# Fitting a minibinder to a helical surface of an acyl-CoA dehydrogenase

This site mixes greasy side chains, very small residues and charged groups on neighboring helices, so a binder must bury nonpolar surface without stranding polar atoms. The target is an acyl-CoA dehydrogenase family protein from Gordonia otitidis, and the binder has 79 residues. All structures and outcomes here are a model's predictions, plausible but untested by experiment.

Target sequence: MFPWVLPALGNIYAGIARRALDLAIASATSRSALSLDGETVAHKPFTQYHVAEAELALEAVTGALDDLTKSLTAGEDLGDRALLRLFAAKENSTRVARQVTDLALEIAGAGALHRRNELERLYRDVRAGSFHPPNSDAVRAFIGAYALGLS

Starting binder: MPFDGMSEEEALELVERFVIAADPTANLRYAVRAAKLLLIYLFKRNGMKYRPEYLREVLRRVAKRTGSEEIARAAEEVD

Folding the sequences together gives this model.
Amino acid sequence: MFPWVLPALGNIYAGIARRALDLAIASATSRSALSLDGETVAHKPFTQYHVAEAELALEAVTGALDDLTKSLTAGEDLGDRALLRLFAAKENSTRVARQVTDLALEIAGAGALHRRNELERLYRDVRAGSFHPPNSDAVRAFIGAYALGLS
Amino acid sequence: MPFDGMSEEEALELVERFVIAADPTANLRYAVRAAKLLLIYLFKRNGMKYRPEYLREVLRRVAKRTGSEEIARAAEEVD
Repeated sequence: MFPWVLPALGNIYAGIARRALDLAIASATSRSALSLDGETVAHKPFTQYHVAEAELALEAVTGALDDLTKSLTAGEDLGDRALLRLFAAKENSTRVARQVTDLALEIAGAGALHRRNELERLYRDVRAGSFHPPNSDAVRAFIGAYALGLS
Repeated sequence: MPFDGMSEEEALELVERFVIAADPTANLRYAVRAAKLLLIYLFKRNGMKYRPEYLREVLRRVAKRTGSEEIARAAEEVD
């Protein structure tokens, strides 16, 4: 396994998630959709709930990812948990990116077409291509066995 | 197939391809962090010393291939 690709992929997926959420927020706060009360989509409790879910998920992942990235950039020894942290960076970032791109489409709805098109591209990018290995089952098998002292 | 025995140019090329495949215009800050991590690792693994000029060069190459002025500006801000 090429372990340093994992945190690089983690950064890519966290970035996609951040972009998708920013686009969704921009769509929700846009005044292009008229309401009788002069309110935007952002005033709906459904929207606020989904934005909060996405922000909470992303915050948790980016905190750990930022710390790991700083340690790796500084050349620090990660110790005995190094491989676990590297796997977690990729696994958690991809999981959250899937969650956030899905929420972003829900938040944006049928809004501005150009934002919808980019959100759909980001949704596909998260799920496609060479950015998926190792698979989630392999990561879980490794981490579980490691934590249980079985390998 | 491991990343042993790479030259500087091979490492720059690999990171350039990684960044382009990752759609760097989605979030440039995170793409730059990913590129830096890969360069630091590849240089260390191959007995080469990383310097910021290598990241600048990768970003210049990406900017040229994508036509992105934003990425070109980011390349010139690397310190």

Each step mutates the baseline, meaning the best binder so far.

## Step 1

A to S at position 31, K to E at position 36 and L to V at position 37 are predicted to be severely damaging. Binder L37 originally rests on target P7, T69 and L72. Valine may fall short, but the variant has no reliable placement to inspect.

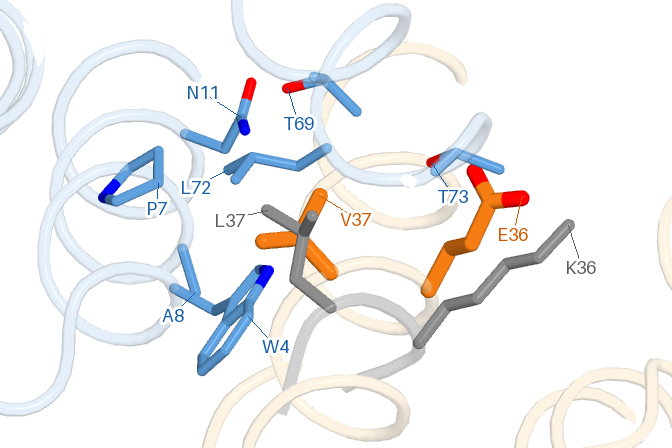
Positions 37 (L to V) and 36 (K to E), old side chains gray and new orange, with target P7, T69 and L72 in blue. Dashes in these pictures mark polar contacts in a single prediction; the text follows the consensus of the predictions, so the two can differ.

## Step 2

Combining A to S at position 26, L to Y at position 38 and I to V at position 40 is predicted to be highly damaging. Binder L38 covers target F2, V5 and A8, whereas tyrosine finds no lasting partner, perhaps because its ring fits poorly. Binder N27 also loses its hydrogen bond to target G15.

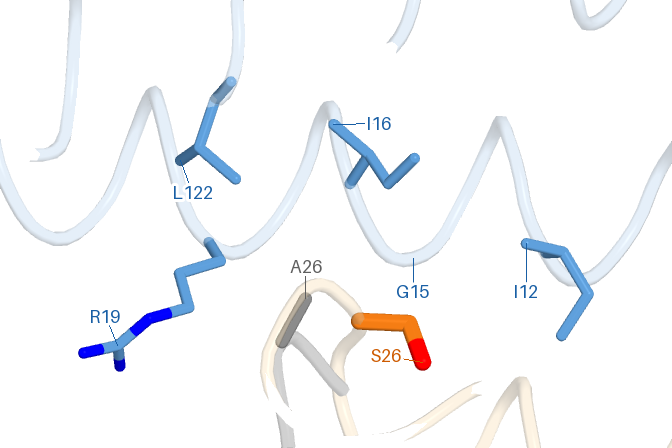
A to S at position 26, with target G15 and I16.

## Step 3

F to L at position 3 with K to M at position 36 is predicted to be damaging. Leucine still meets target F2, and methionine adds contact with target T73. The cost may lie elsewhere, in the lost hydrogen bond between binder N27 and target G15.

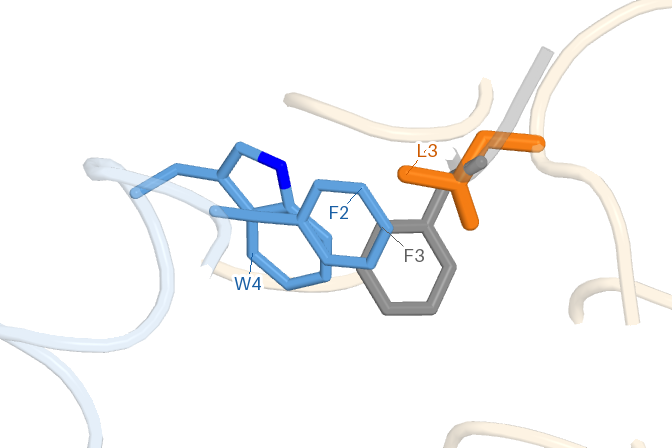
F to L at position 3, with target F2 and W4.

## Step 4

For F to V at position 18, Y to R at position 30 and L to V at position 37, the predicted effect is severely damaging. The original residues cover target surface around I12, A14 and L72, respectively. Disturbing all three patches may explain why no dependable binding arrangement emerges.

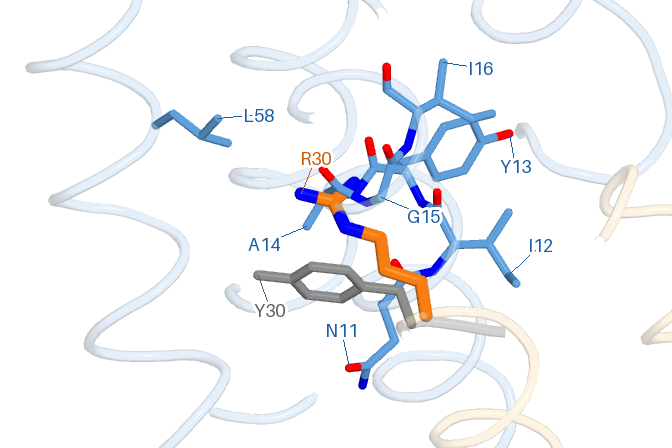
Y to R at position 30, overlaid on the earlier pose, with target N11, A14 and G15.

## Step 5

A to G at position 34 plus L to M at position 38 is predicted to be very damaging. Glycine removes the methyl group lying against target A8 and I12, and may loosen the binder's helix. Methionine keeps target A8 but gives up F2 and V5.

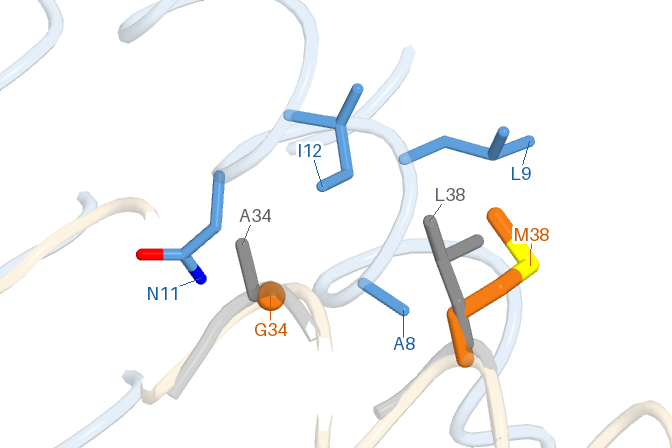
Positions 38 (L to M) and 34 (A to G), with target A8 and I12 and the old binder overlaid on the new pose.

## Step 6

T to I at position 25, Y to G at position 41 and R to H at position 45 are predicted to be advantageous. Where threonine has no steady partner, isoleucine reaches target I16 and L122, a natural nonpolar pairing. Glycine largely surrenders tyrosine's contacts with target F2 and W4, while histidine picks up F2.

The binder's loop also gains backbone hydrogen bonds, from P24 to target R19 and from N27 to target G15. Better loop seating may explain the gain, though no mutation is tested alone. All three enter the baseline.

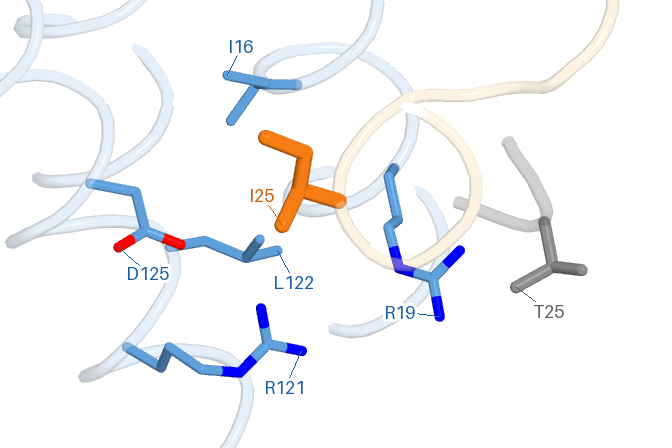
T to I at position 25, with target I16 and L122 and the old binder overlaid on the new pose.

## Step 7

Together, I to T at position 25, Y to A at position 30 and A to F at position 31 are predicted to be damaging. Threonine lets go of target I16 and L122, and both new backbone bonds disappear. Alanine cannot replace tyrosine's spread across target A14, G15, R18 and T62. Phenylanine, despite its size, only grazes target I12.

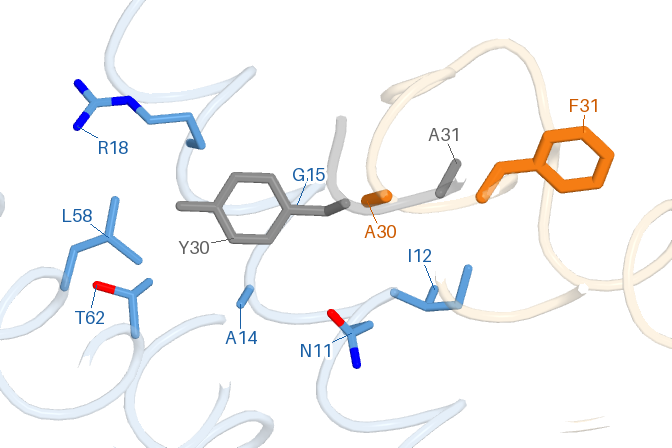
Positions 30 (Y to A) and 31 (A to F), with target I12, R18 and T62.

## Step 8

A to Q at position 26 and N to D at position 27 are predicted to be strongly damaging. Aspartate loses the backbone bond to target G15 and brings negative charge near target D22, suggesting repulsion. Glutamine shifts its position's contact from target G15 to I16 and may also unsettle the loop.

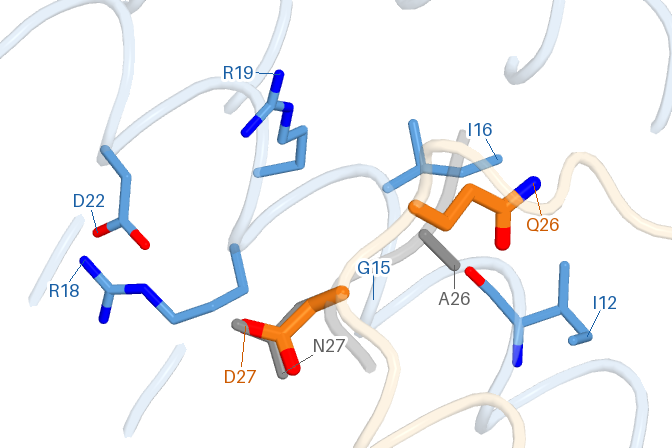
Positions 27 (N to D) and 26 (A to Q), with target G15, I16 and D22.

## Step 9

The predicted effect of D to S at position 23, I to T at position 25 and L to Y at position 37 is damaging. Tyrosine loses leucine's contacts with target P7 and L72, and threonine keeps target I16 but not L122. Serine's new backbone bond to target R19 apparently cannot compensate.

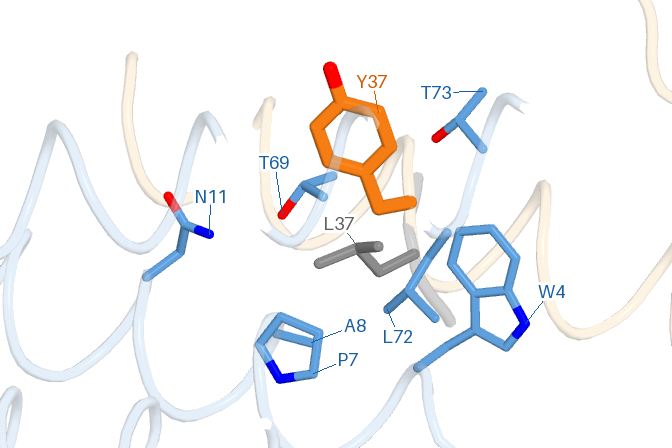
L to Y at position 37, with target P7, T69 and L72.

## Step 10

Pairing P to S at position 24 with L to F at position 37 is predicted to be damaging. Phenylalanine reaches target L68, but binder I40 loses target W4 and T73, as though displaced by the ring. Serine retains the backbone bond to target R19 and drops the one to R121.

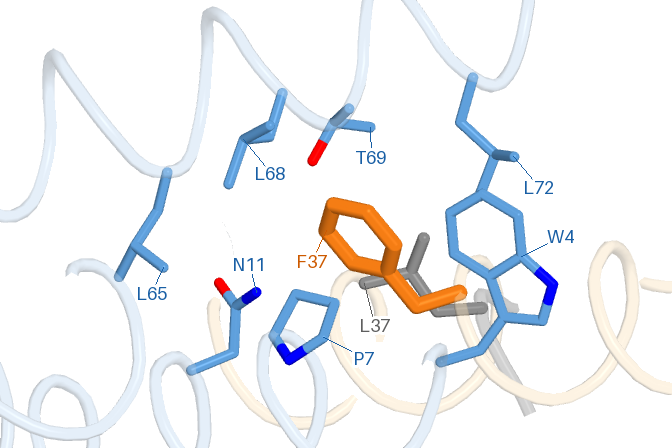
L to F at position 37, with target L68, T69 and L72.

## Step 11

N to W at position 27 and K to F at position 36 are predicted to be severely damaging. Both positions keep their contacts, so the harm seems indirect. Binder P24, I25 and I40 lose target R19, L122 and T73, respectively, possibly because the bulky rings shift the binder.

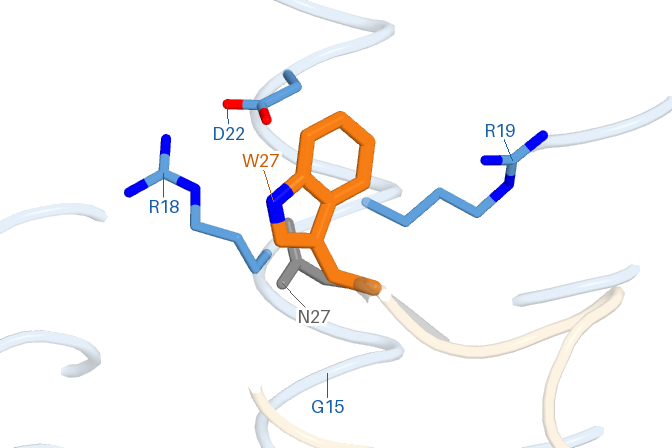
N to W at position 27, with target G15 and R18.

## Step 12

A to V at position 31 and I to W at position 40 are predicted to be advantageous. Tryptophan keeps target W4 and T73 and extends to L72, while valine, like alanine, only brushes target I12. The broad indole ring plausibly buries more nonpolar surface, although the two effects cannot be separated. Binder A26 also gains target I16. Both mutations join the baseline.

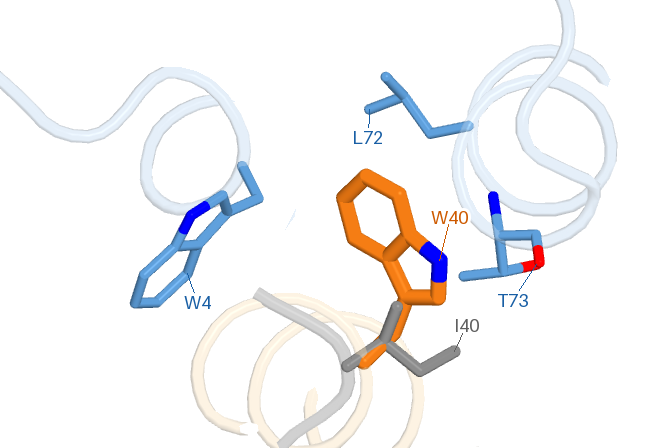
I to W at position 40, with target W4, L72 and T73.

## Step 13

F to Y at position 3, A to L at position 26 and L to V at position 37 are predicted to be damaging. Tyrosine preserves contact with target F2 and W4, but the shorter valine misses target L72. Leucine adds target I12 while its loop neighbors lose packing, which suggests crowding.

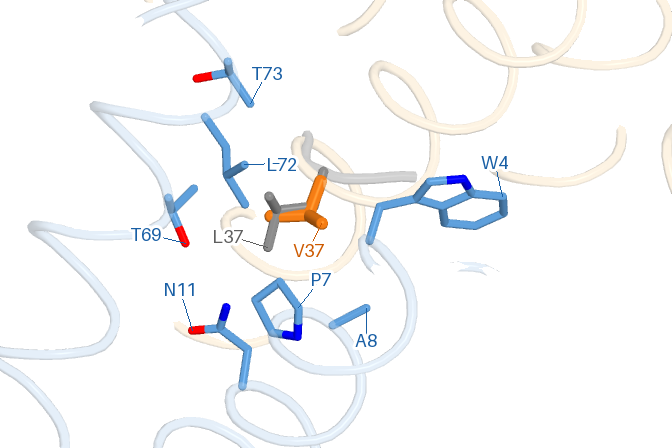
L to V at position 37, with target P7, T69 and L72.

## Step 14

With I to L at position 25, Y to F at position 30 and G to S at position 41, the change is predicted to be damaging. Phenylalanine keeps the ring contacts but lacks the hydroxyl for hydrogen bonding to target T62. Leucine only skims target I16, and serine adds little. Either loss could matter.

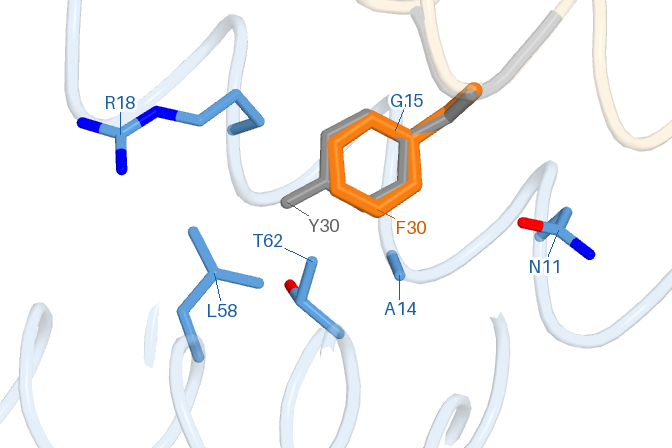
Y to F at position 30, with target R18 and T62.

## Step 15

L to M at position 37 and L to I at position 38 are predicted to be tolerated, with essentially no net change. Flexible methionine retains target P7, A8, T69 and L72 and adds W4, while isoleucine still covers target W4 and A8. Similar size and greasiness probably suffice. The baseline keeps its leucines.

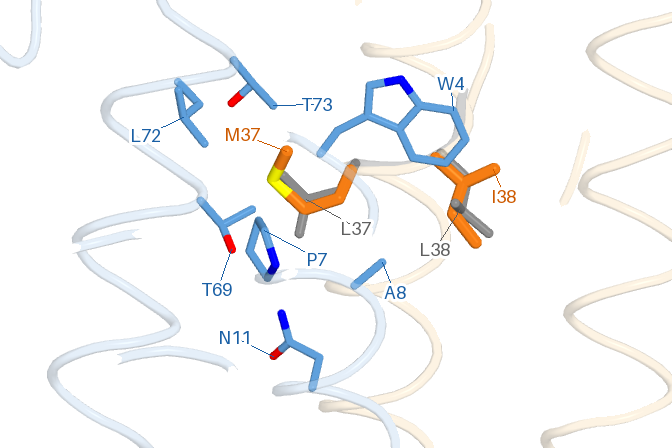
Positions 37 (L to M) and 38 (L to I), with target W4, A8 and L72.

## Step 16

I to M at position 25, R to T at position 33 and A to V at position 34 are predicted to be highly damaging. Threonine loses the long arginine's hydrogen bond to target N11 and its contact with D66. Valine trades target I12 for N11, and methionine slackens contact with target I16. Any of these may contribute.

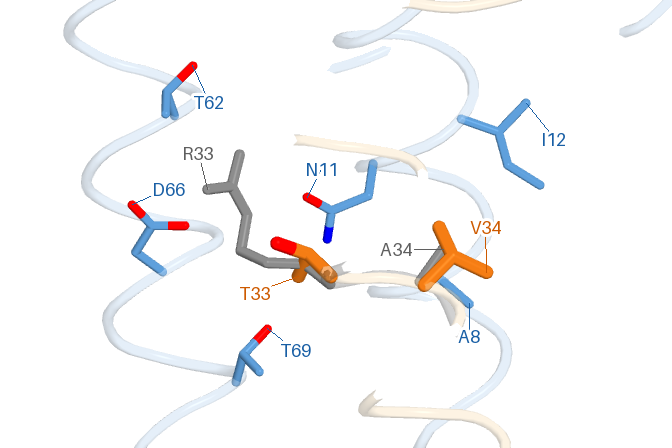
Positions 33 (R to T) and 34 (A to V), with target N11, I12 and D66.

## Step 17

A to G at position 22 with Y to L at position 30 is predicted to be very damaging. Leucine loses both the contact with target R18 and the hydrogen bond to target T62. Glycine removes only a faint touch on target I12, but may destabilize the binder's first helix.

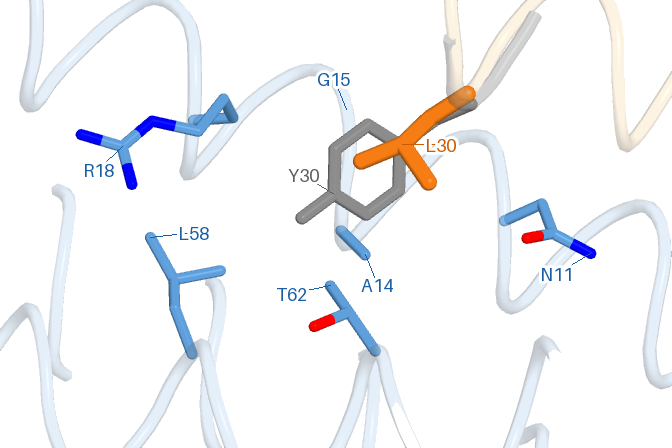
Y to L at position 30, with target R18 and T62.

## What the target favors

The best design comes from step 12 and is predicted to be far better than the start. It carries I25, V31, W40, G41 and H45.

Final binder: MPFDGMSEEEALELVERFVIAADPIANLRYVVRAAKLLLWGLFKHNGMKYRPEYLREVLRRVAKRTGSEEIARAAEEVD

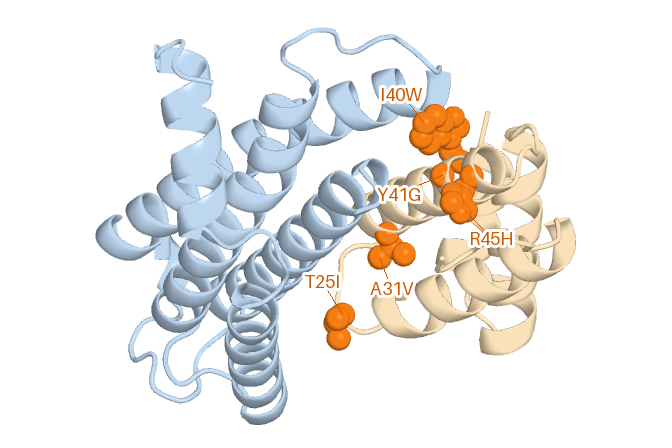
The final complex, target pale blue and binder pale orange, with side chains that differ from the start as orange spheres.

The predictions favor an interface carried by the binder's second helix and the loop before it. In the loop, they prefer isoleucine at position 25 against target I16, alanine at 26 and neutral asparagine at 27, with backbone bonds to target G15 and R19.

Along the helix, they favor tyrosine at 30 for target R18 and T62, arginine at 33 for target N11 and D66, and alanine at 34 against target A8 and I12. Medium-sized nonpolar side chains suit 37 (leucine or methionine) and 38 (leucine or isoleucine), and tryptophan at 40 spans target W4, L72 and T73.

The predictions disfavor negative charge or bulk at 27, replacing the tyrosine at 30, valine or aromatic rings at 37, and tyrosine at 38. Because every step combines mutations, each single-position preference remains an inference.